A histidine on the face of a helix gives HPt domains their name and typically carries a phosphoryl group in bacterial signalling. The target here is an HPt domain-containing protein from a Planctomycetota bacterium, and the binder is a nanobody. Structures and outcomes alike come from computation, with no assay behind them.

Target: MTPLASGHPSEELRMNWSPETLAKPDTSTLEEIFDLKDEGDKEVLRELYQQLLEDGPLHVGELVHAMQKGELDEVDRISHRLKSSFGNLGFVAASALCNEIMRSARAGELDEAEEFVQHLEEAGEALVRGIATFLTTL

Starting nanobody: EVQLVESGGGLVQAGESLRLSCAASGSGLDIFLMGWYRQPPGKQREGVAAINDDGLTFYAESVKGRFAISKANAKNTVYLQMNSLRPEDTAVYYCKVLHDGKAYWGQGTQVTVSS

This is the structural model for those sequences.
């Protein structure tokens, strides 16, 4: 049934972790961080996107491996890195998912953390395409 | 909130060196990128050098081979070693820090290179 508290727990509990949502860049948030008219910022942004495209899949693989082994300190460390990369590069939903992985790992919530990690793993190919597509616009 | 303290600017002669530093402070620091920008007199601000949380460095072509960026992770401090300075390096130099999806700017430090 509906939530018992004054907040909006049904909305929070129903966060959309679909690959399409995770792979969608938030251009307006990105423009608050980088001046897309400044060639210096664009050059830095291109390199950061290229680095994420190359290293991101490796880091997700490491995260999945750490989760399978129950190495929660490693899950925390890797998800923190991914949260920062995604958030600063405009992938706000992917960053939020990584934050939930971090939070659940720190809380020792193994089943919850594994579920969140699975969502990120399932979005891997969509994230690669989303990052690569946005990179071509720079 | 992030506070930035820049230092190291000044007046030097062409061919000399300067070292700029920028220390970031605040609670819960999660710095993704630290960098230096400069605004020459009468010109738009331009990027100079940056270093990300993995230690990857980026340089403007005009400073490549002369400037070196580095950081001290334990102190959330970024340094810019500026060697072989030229009059065209004269500018106000700004530290920029990306933290938690936001950009923070220092107040700027003047570097003046006389011939």
């Amino acid at each position: 049934m509906t939530p018992l508290a004054s907040g909006h727990p049904s909305e929070e509990l129903r966060m959309n972790w679909s690959p399409e949502t995770l792979a969608k860049p938030d251009t307006s948030t990105l423009e608050e961080i980088f001046d897309l008219k400044d060639e210096g910022d664009k050059e830095v942004l291109r390199e950061l996107y290229q680095q994420l495209l190359e290293d991101g899949p490796l880091h997700v693989g490491e995260l999945v491996h750490a989760m399978q082994k129950g190495e929660l300190d490693e899950v925390d460390r890797i998800s923190h890195r991914l949260k920062s990369s995604f958030g600063n590069l405009g992938f706000v939903a992917a960053s939020a998912l990584c934050n939930e992985i971090m939070r659940s790992a720190r809380a020792g919530e193994l089943d919850e953390a594994e579920e969140f990690v699975q969502h990120l793993e399932e979005a891997g190919e969509a994230l690669v395409r989303g990052i690569a597509t946005f990179l071509t616009t720079l | 909130e992030v506070q930035l303290v820049e230092s190291g600017g000044g007046l030097v002669q062409a061919g000399e060196s300067l070292r700029l530093s920028c220390a970031a402070s605040g609670s819960g620091l999660d710095i993704f990128l630290m960098g230096w920008y400069r605004q020459p007199p009468g010109k738009q601000r331009e990027g100079v050098a940056a270093i990300n949380d993995d230690g990857l460095t980026f340089y403007a072509e005009s400073v490549k081979g002369r400037f070196a960026i580095s950081k001290a992770n334990a102190k959330n401090t970024v340094y810019l070693q500026m060697n072989s300075l030229r009059p065209e390096d004269t500018a106000v130099y700004y530290c920029k820090v990306l933290h938690d999806g936001k950009a923070y700017w220092g107040q700027g430090t003047q570097v003046t290179v006389s011939s």

Numbering runs sequentially along each chain, without an antibody scheme. The mostly helical site includes the target's H80, nonpolar residues such as I33, F34, V44 and L48, and the acidic D41, E43 and E47. Each trial makes one change to the template, the best design so far.

The first trial, N52Y, replaces a CDR2 asparagine that hydrogen-bonds to the target's Q51. Calculations indicate that the change strongly disfavors complex formation. The variant has no reliable pose, so its contacts are unknown. Tyrosine may be too long for a place where a short amide fits.

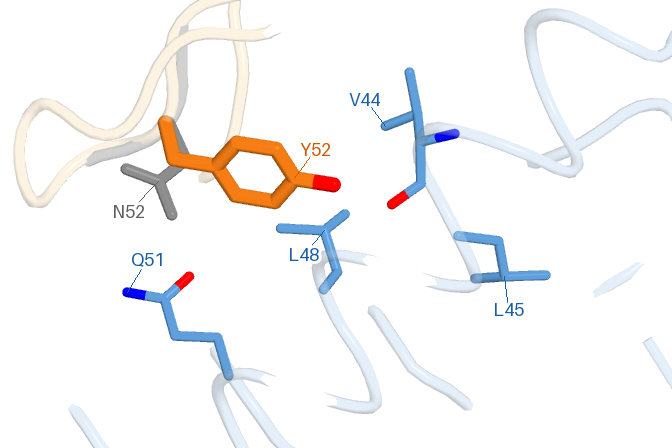
N52Y laid onto the template's pose near target V44, L45, L48 and Q51, with the old side chain gray, the new one orange and target residues blue. Only one of the repeated predictions is pictured each time, with dashes for its possible hydrogen bonds; the text follows the consensus of the predictions, so the two can differ.

L98F alters a CDR3 leucine resting against the target's I33 and F34. The model says this greatly weakens the interface. Phenylalanine touches the same pair, so contacts alone do not explain the loss. A rigid ring may fit them less comfortably than a branched chain.

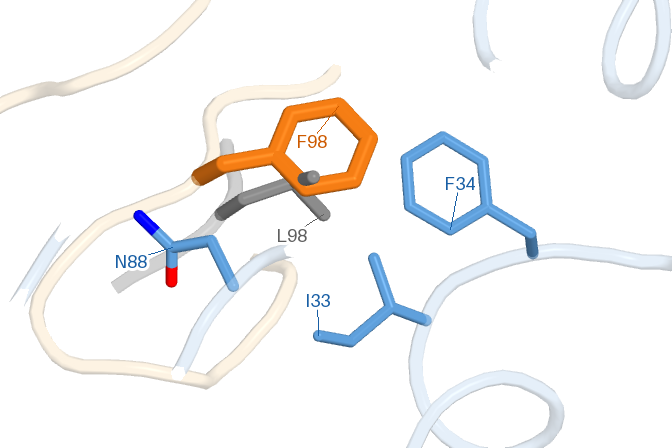
L98F with target I33, F34 and N88.

F58Y adds a hydroxyl to a CDR2 ring lying on the target's V44, E47 and L48. Following this change, the target is predicted to be bound less well than by the template. Tyrosine touches E43 and no longer L48, which suggests that the longer, more polar side chain sits differently on the helix.

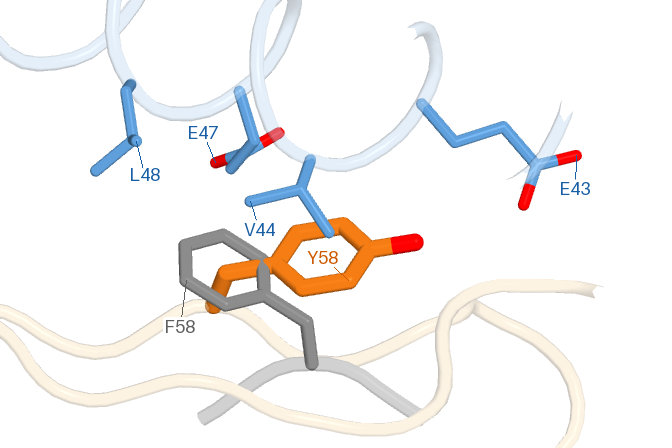
F58Y with target E43, V44, E47 and L48.

L33W enlarges a CDR1 leucine that touches the target's V44. By calculation, complex formation becomes far less favorable. Tryptophan reaches F34 and L48 as well as V44, but touching more residues need not mean fitting better, and its bulk may crowd this patch.

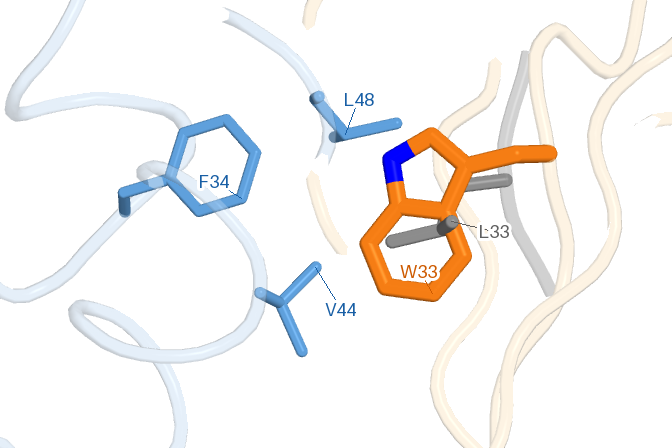
L33W with target F34, V44 and L48.

F58K puts a positive charge in place of the ring on the target's V44, E47 and L48. The modelled interface is much weaker. Lysine lies against E43 and E47 without forming a salt bridge, and leaves both V44 and L48. Nearby acids apparently do not make up for lost nonpolar contact.

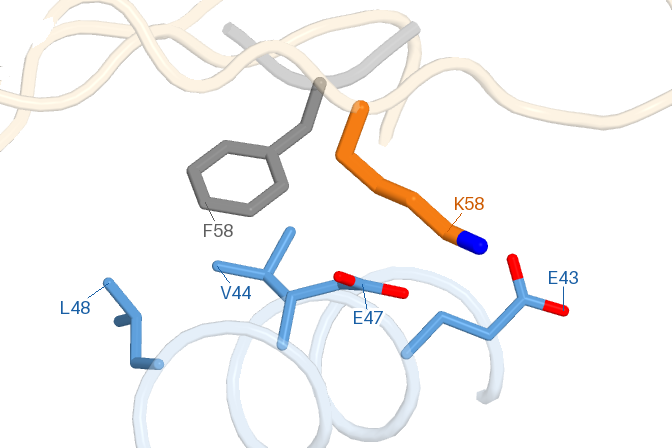
F58K with target E43, V44, E47 and L48.

F32Y modifies a CDR1 ring nestled among the target's L48, S85, N88 and L89. The target is expected to be bound about as well as before, and the template keeps phenylalanine. Tyrosine retains all four partners, so the ring seems to do the work while the hydroxyl is merely tolerated.

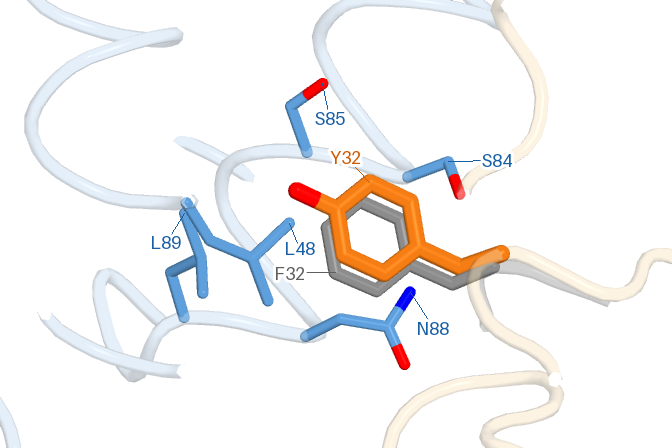
F32Y with target L48, S84, S85, N88 and L89.

G101A adds a methyl group in CDR3, where the glycine backbone hydrogen-bonds to the target's N88. Calculations indicate that this favors complex formation, and A101 enters the template. The hydrogen bond persists, the binder's L33 slips off V44, and no new contact accounts for the gain. Alanine may restrict the loop to shapes suited to the bond.

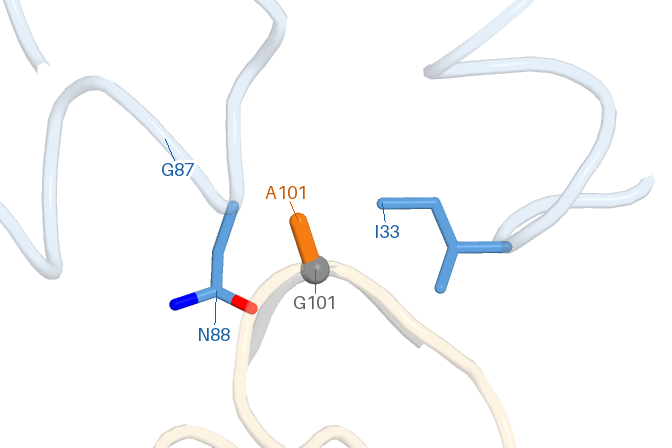
G101A with target I33, G87 and N88.

F58V shrinks the side chain covering the target's V44, E47 and L48. The model says the interface strengthens, and this change is also carried forward. Valine touches E43, V44 and E47, while the binder's L33 now reaches L48 and its L56 reaches E47. Tyrosine touched the same three residues as valine, so the advantage probably lies in compactness, which may let neighbors settle against the helix.

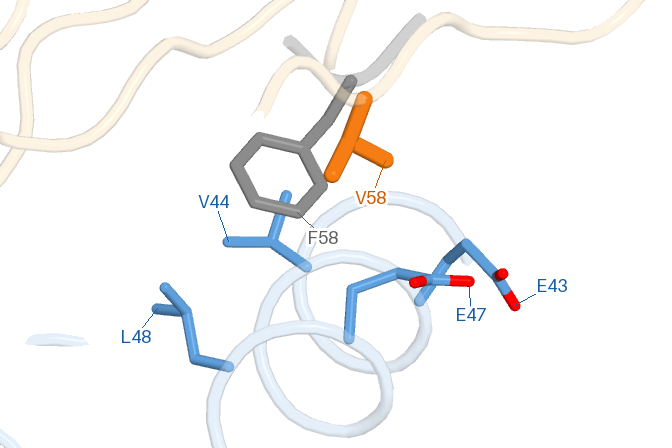
F58V with target E43, V44, E47 and L48.

F32L substitutes an aliphatic chain for the ring held by the target's L48, S85, N88 and L89. Predicted binding falls far below the template's. Leucine only grazes N88 and the nanobody shifts, gaining a salt bridge from its R45 to the target's D38 but losing several CDR2 contacts. Hydrophobicity alone seems insufficient without the ring's size and flat shape.

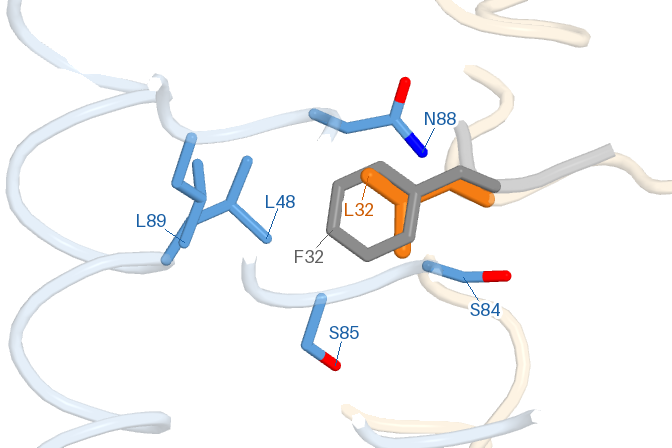
F32L with target L48, S84, S85, N88 and L89.

D30Y replaces a CDR1 aspartate that hydrogen-bonds to the target's H80. The calculations favor the new complex, and Y30 joins the template. Tyrosine gives up the bond and lies against H80, R81 and S84. Aromatic rings pair well with histidine and arginine, and this broad contact plausibly outweighs one exposed hydrogen bond.

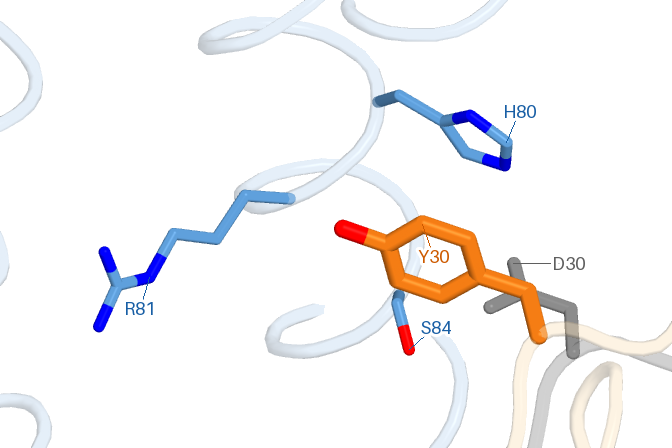
D30Y with target H80, R81 and S84.

D54S removes a CDR2 charge that forms a salt bridge with the target's R81 but also sits near its like-charged D55. The model leaves the interface about as strong, and the template retains aspartate. Serine hydrogen-bonds to the target's Q51. That bond and the relief from repulsion may together offset the missing salt bridge.

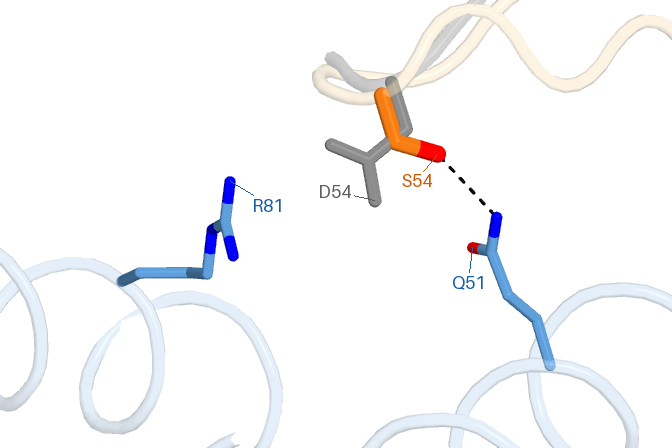
D54S with target Q51 and R81.

L98R brings a charge to the leucine position against the target's I33 and F34. Following the change, the target is predicted to be bound far more weakly. Arginine still touches both residues but finds no salt bridge, so its charge may be costly to bury. Like phenylalanine, it keeps leucine's partners while apparently missing its fit.

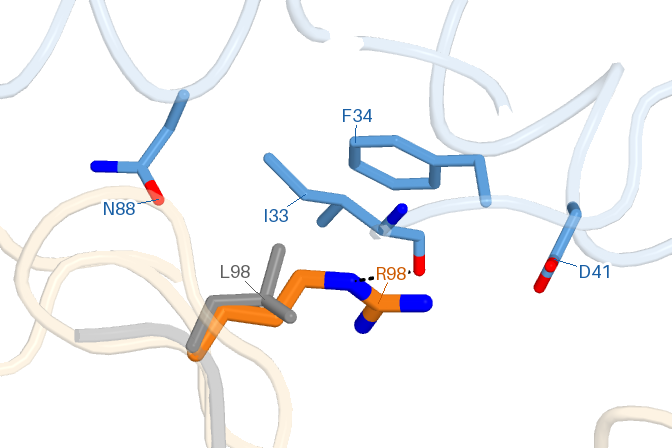
L98R with target I33, F34, D41 and N88.

Y30P exchanges the ring spread over the target's H80, R81 and S84 for proline. Calculations indicate that this disfavors complex formation. Proline only brushes H80, and the binder's F32 loses touch with L48. Shorter reach is a likely cause, and proline's constrained backbone may also disturb CDR1.

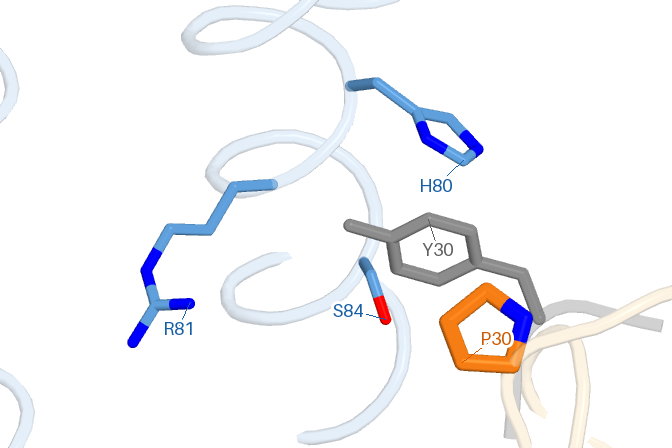
Y30P with target H80, R81 and S84.

L33R replaces a leucine that by now rests on the target's F34 and L48. The model says the interface weakens sharply. Arginine keeps L48 and forms a salt bridge with E47, but leaves F34, and the binder's N52, L56 and V58 each lose a contact. As with tryptophan, a larger side chain seems hard to accommodate here.

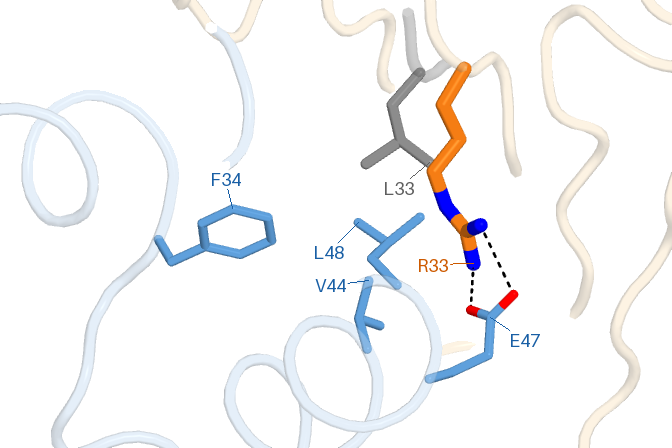
L33R with target F34, V44, E47 and L48.

F32S puts a small polar group where the ring meets the target's L48, S85, N88 and L89. Binding is expected to be much poorer than the template's. Serine hydrogen-bonds to N88 but abandons the other three, and the binder's Y30, A101 and A103 lose contacts too. A new salt bridge from its D100 to the target's K83 does not compensate. The ring probably helps position both CDR1 and CDR3.

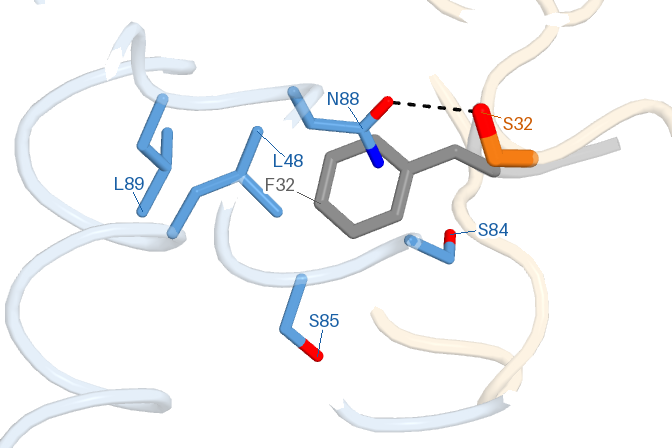
F32S with target L48, S84, S85, N88 and L89.

V58G removes the side chain lying on the target's E43, V44 and E47. By calculation, this strongly disfavors complex formation. Glycine makes no lasting contact with the target and may loosen the backbone. Valine's advantage therefore seems to depend on being small while still supplying a nonpolar surface.

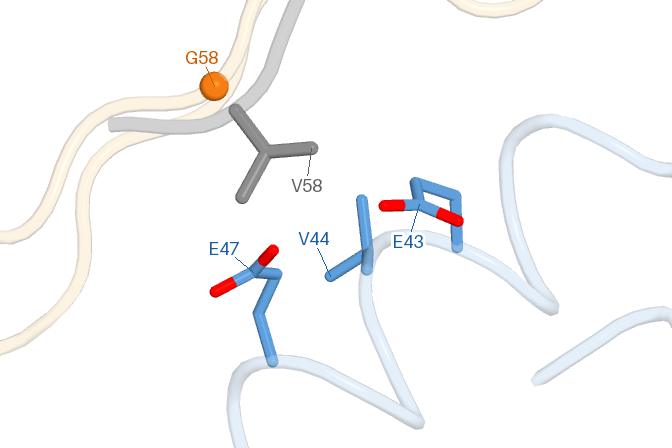
V58G with target E43, V44 and E47.

The best design overall is D30Y/F58V/G101A. Its interface is predicted with confidence, and its computed binding is far better than the starting nanobody's.

Final nanobody: EVQLVESGGGLVQAGESLRLSCAASGSGLYIFLMGWYRQPPGKQREGVAAINDDGLTVYAESVKGRFAISKANAKNTVYLQMNSLRPEDTAVYYCKVLHDAKAYWGQGTQVTVSS

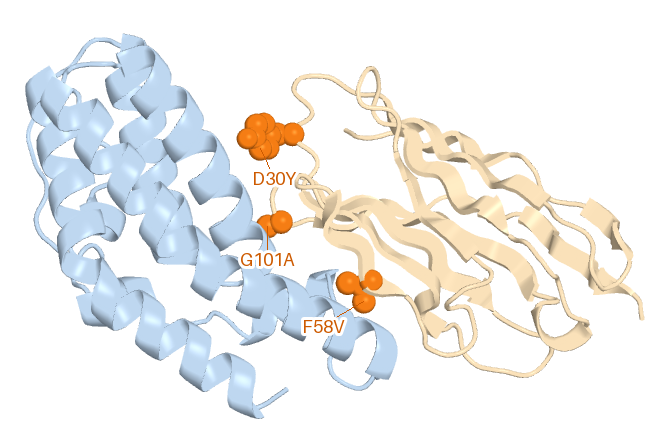
The final complex, with the target pale blue, the binder pale orange and the side chains that differ from the start as orange spheres.

For this target, the predictions favor aromatic rings at two CDR1 positions. Binder position 32 needs phenylalanine or tyrosine among the target's L48, S85, N88 and L89, and position 30 does best with tyrosine across H80, R81 and S84. The other nonpolar contacts tested call for moderate size: leucine at 33 against F34 and L48, leucine at 98 against I33 and F34, and valine at 58 against E43, V44 and E47.

Among polar contacts, the predictions favor keeping asparagine at binder position 52 beside the target's Q51, and alanine over glycine at 101, whose backbone bonds to N88. Position 54 accepts aspartate or serine. The binder's Y37 and K96 also hydrogen-bond to the target, at D41 and the I33 backbone, but remain untested.

The predictions argue against bulky rings at 33, 52 and 98, loss of the ring at 32, proline at 30 and glycine at 58. They also discourage positive charges at 33, 58 and 98, despite the target's nearby acids. Across these trials, a well-fitted side chain appears to count for more than an added salt bridge.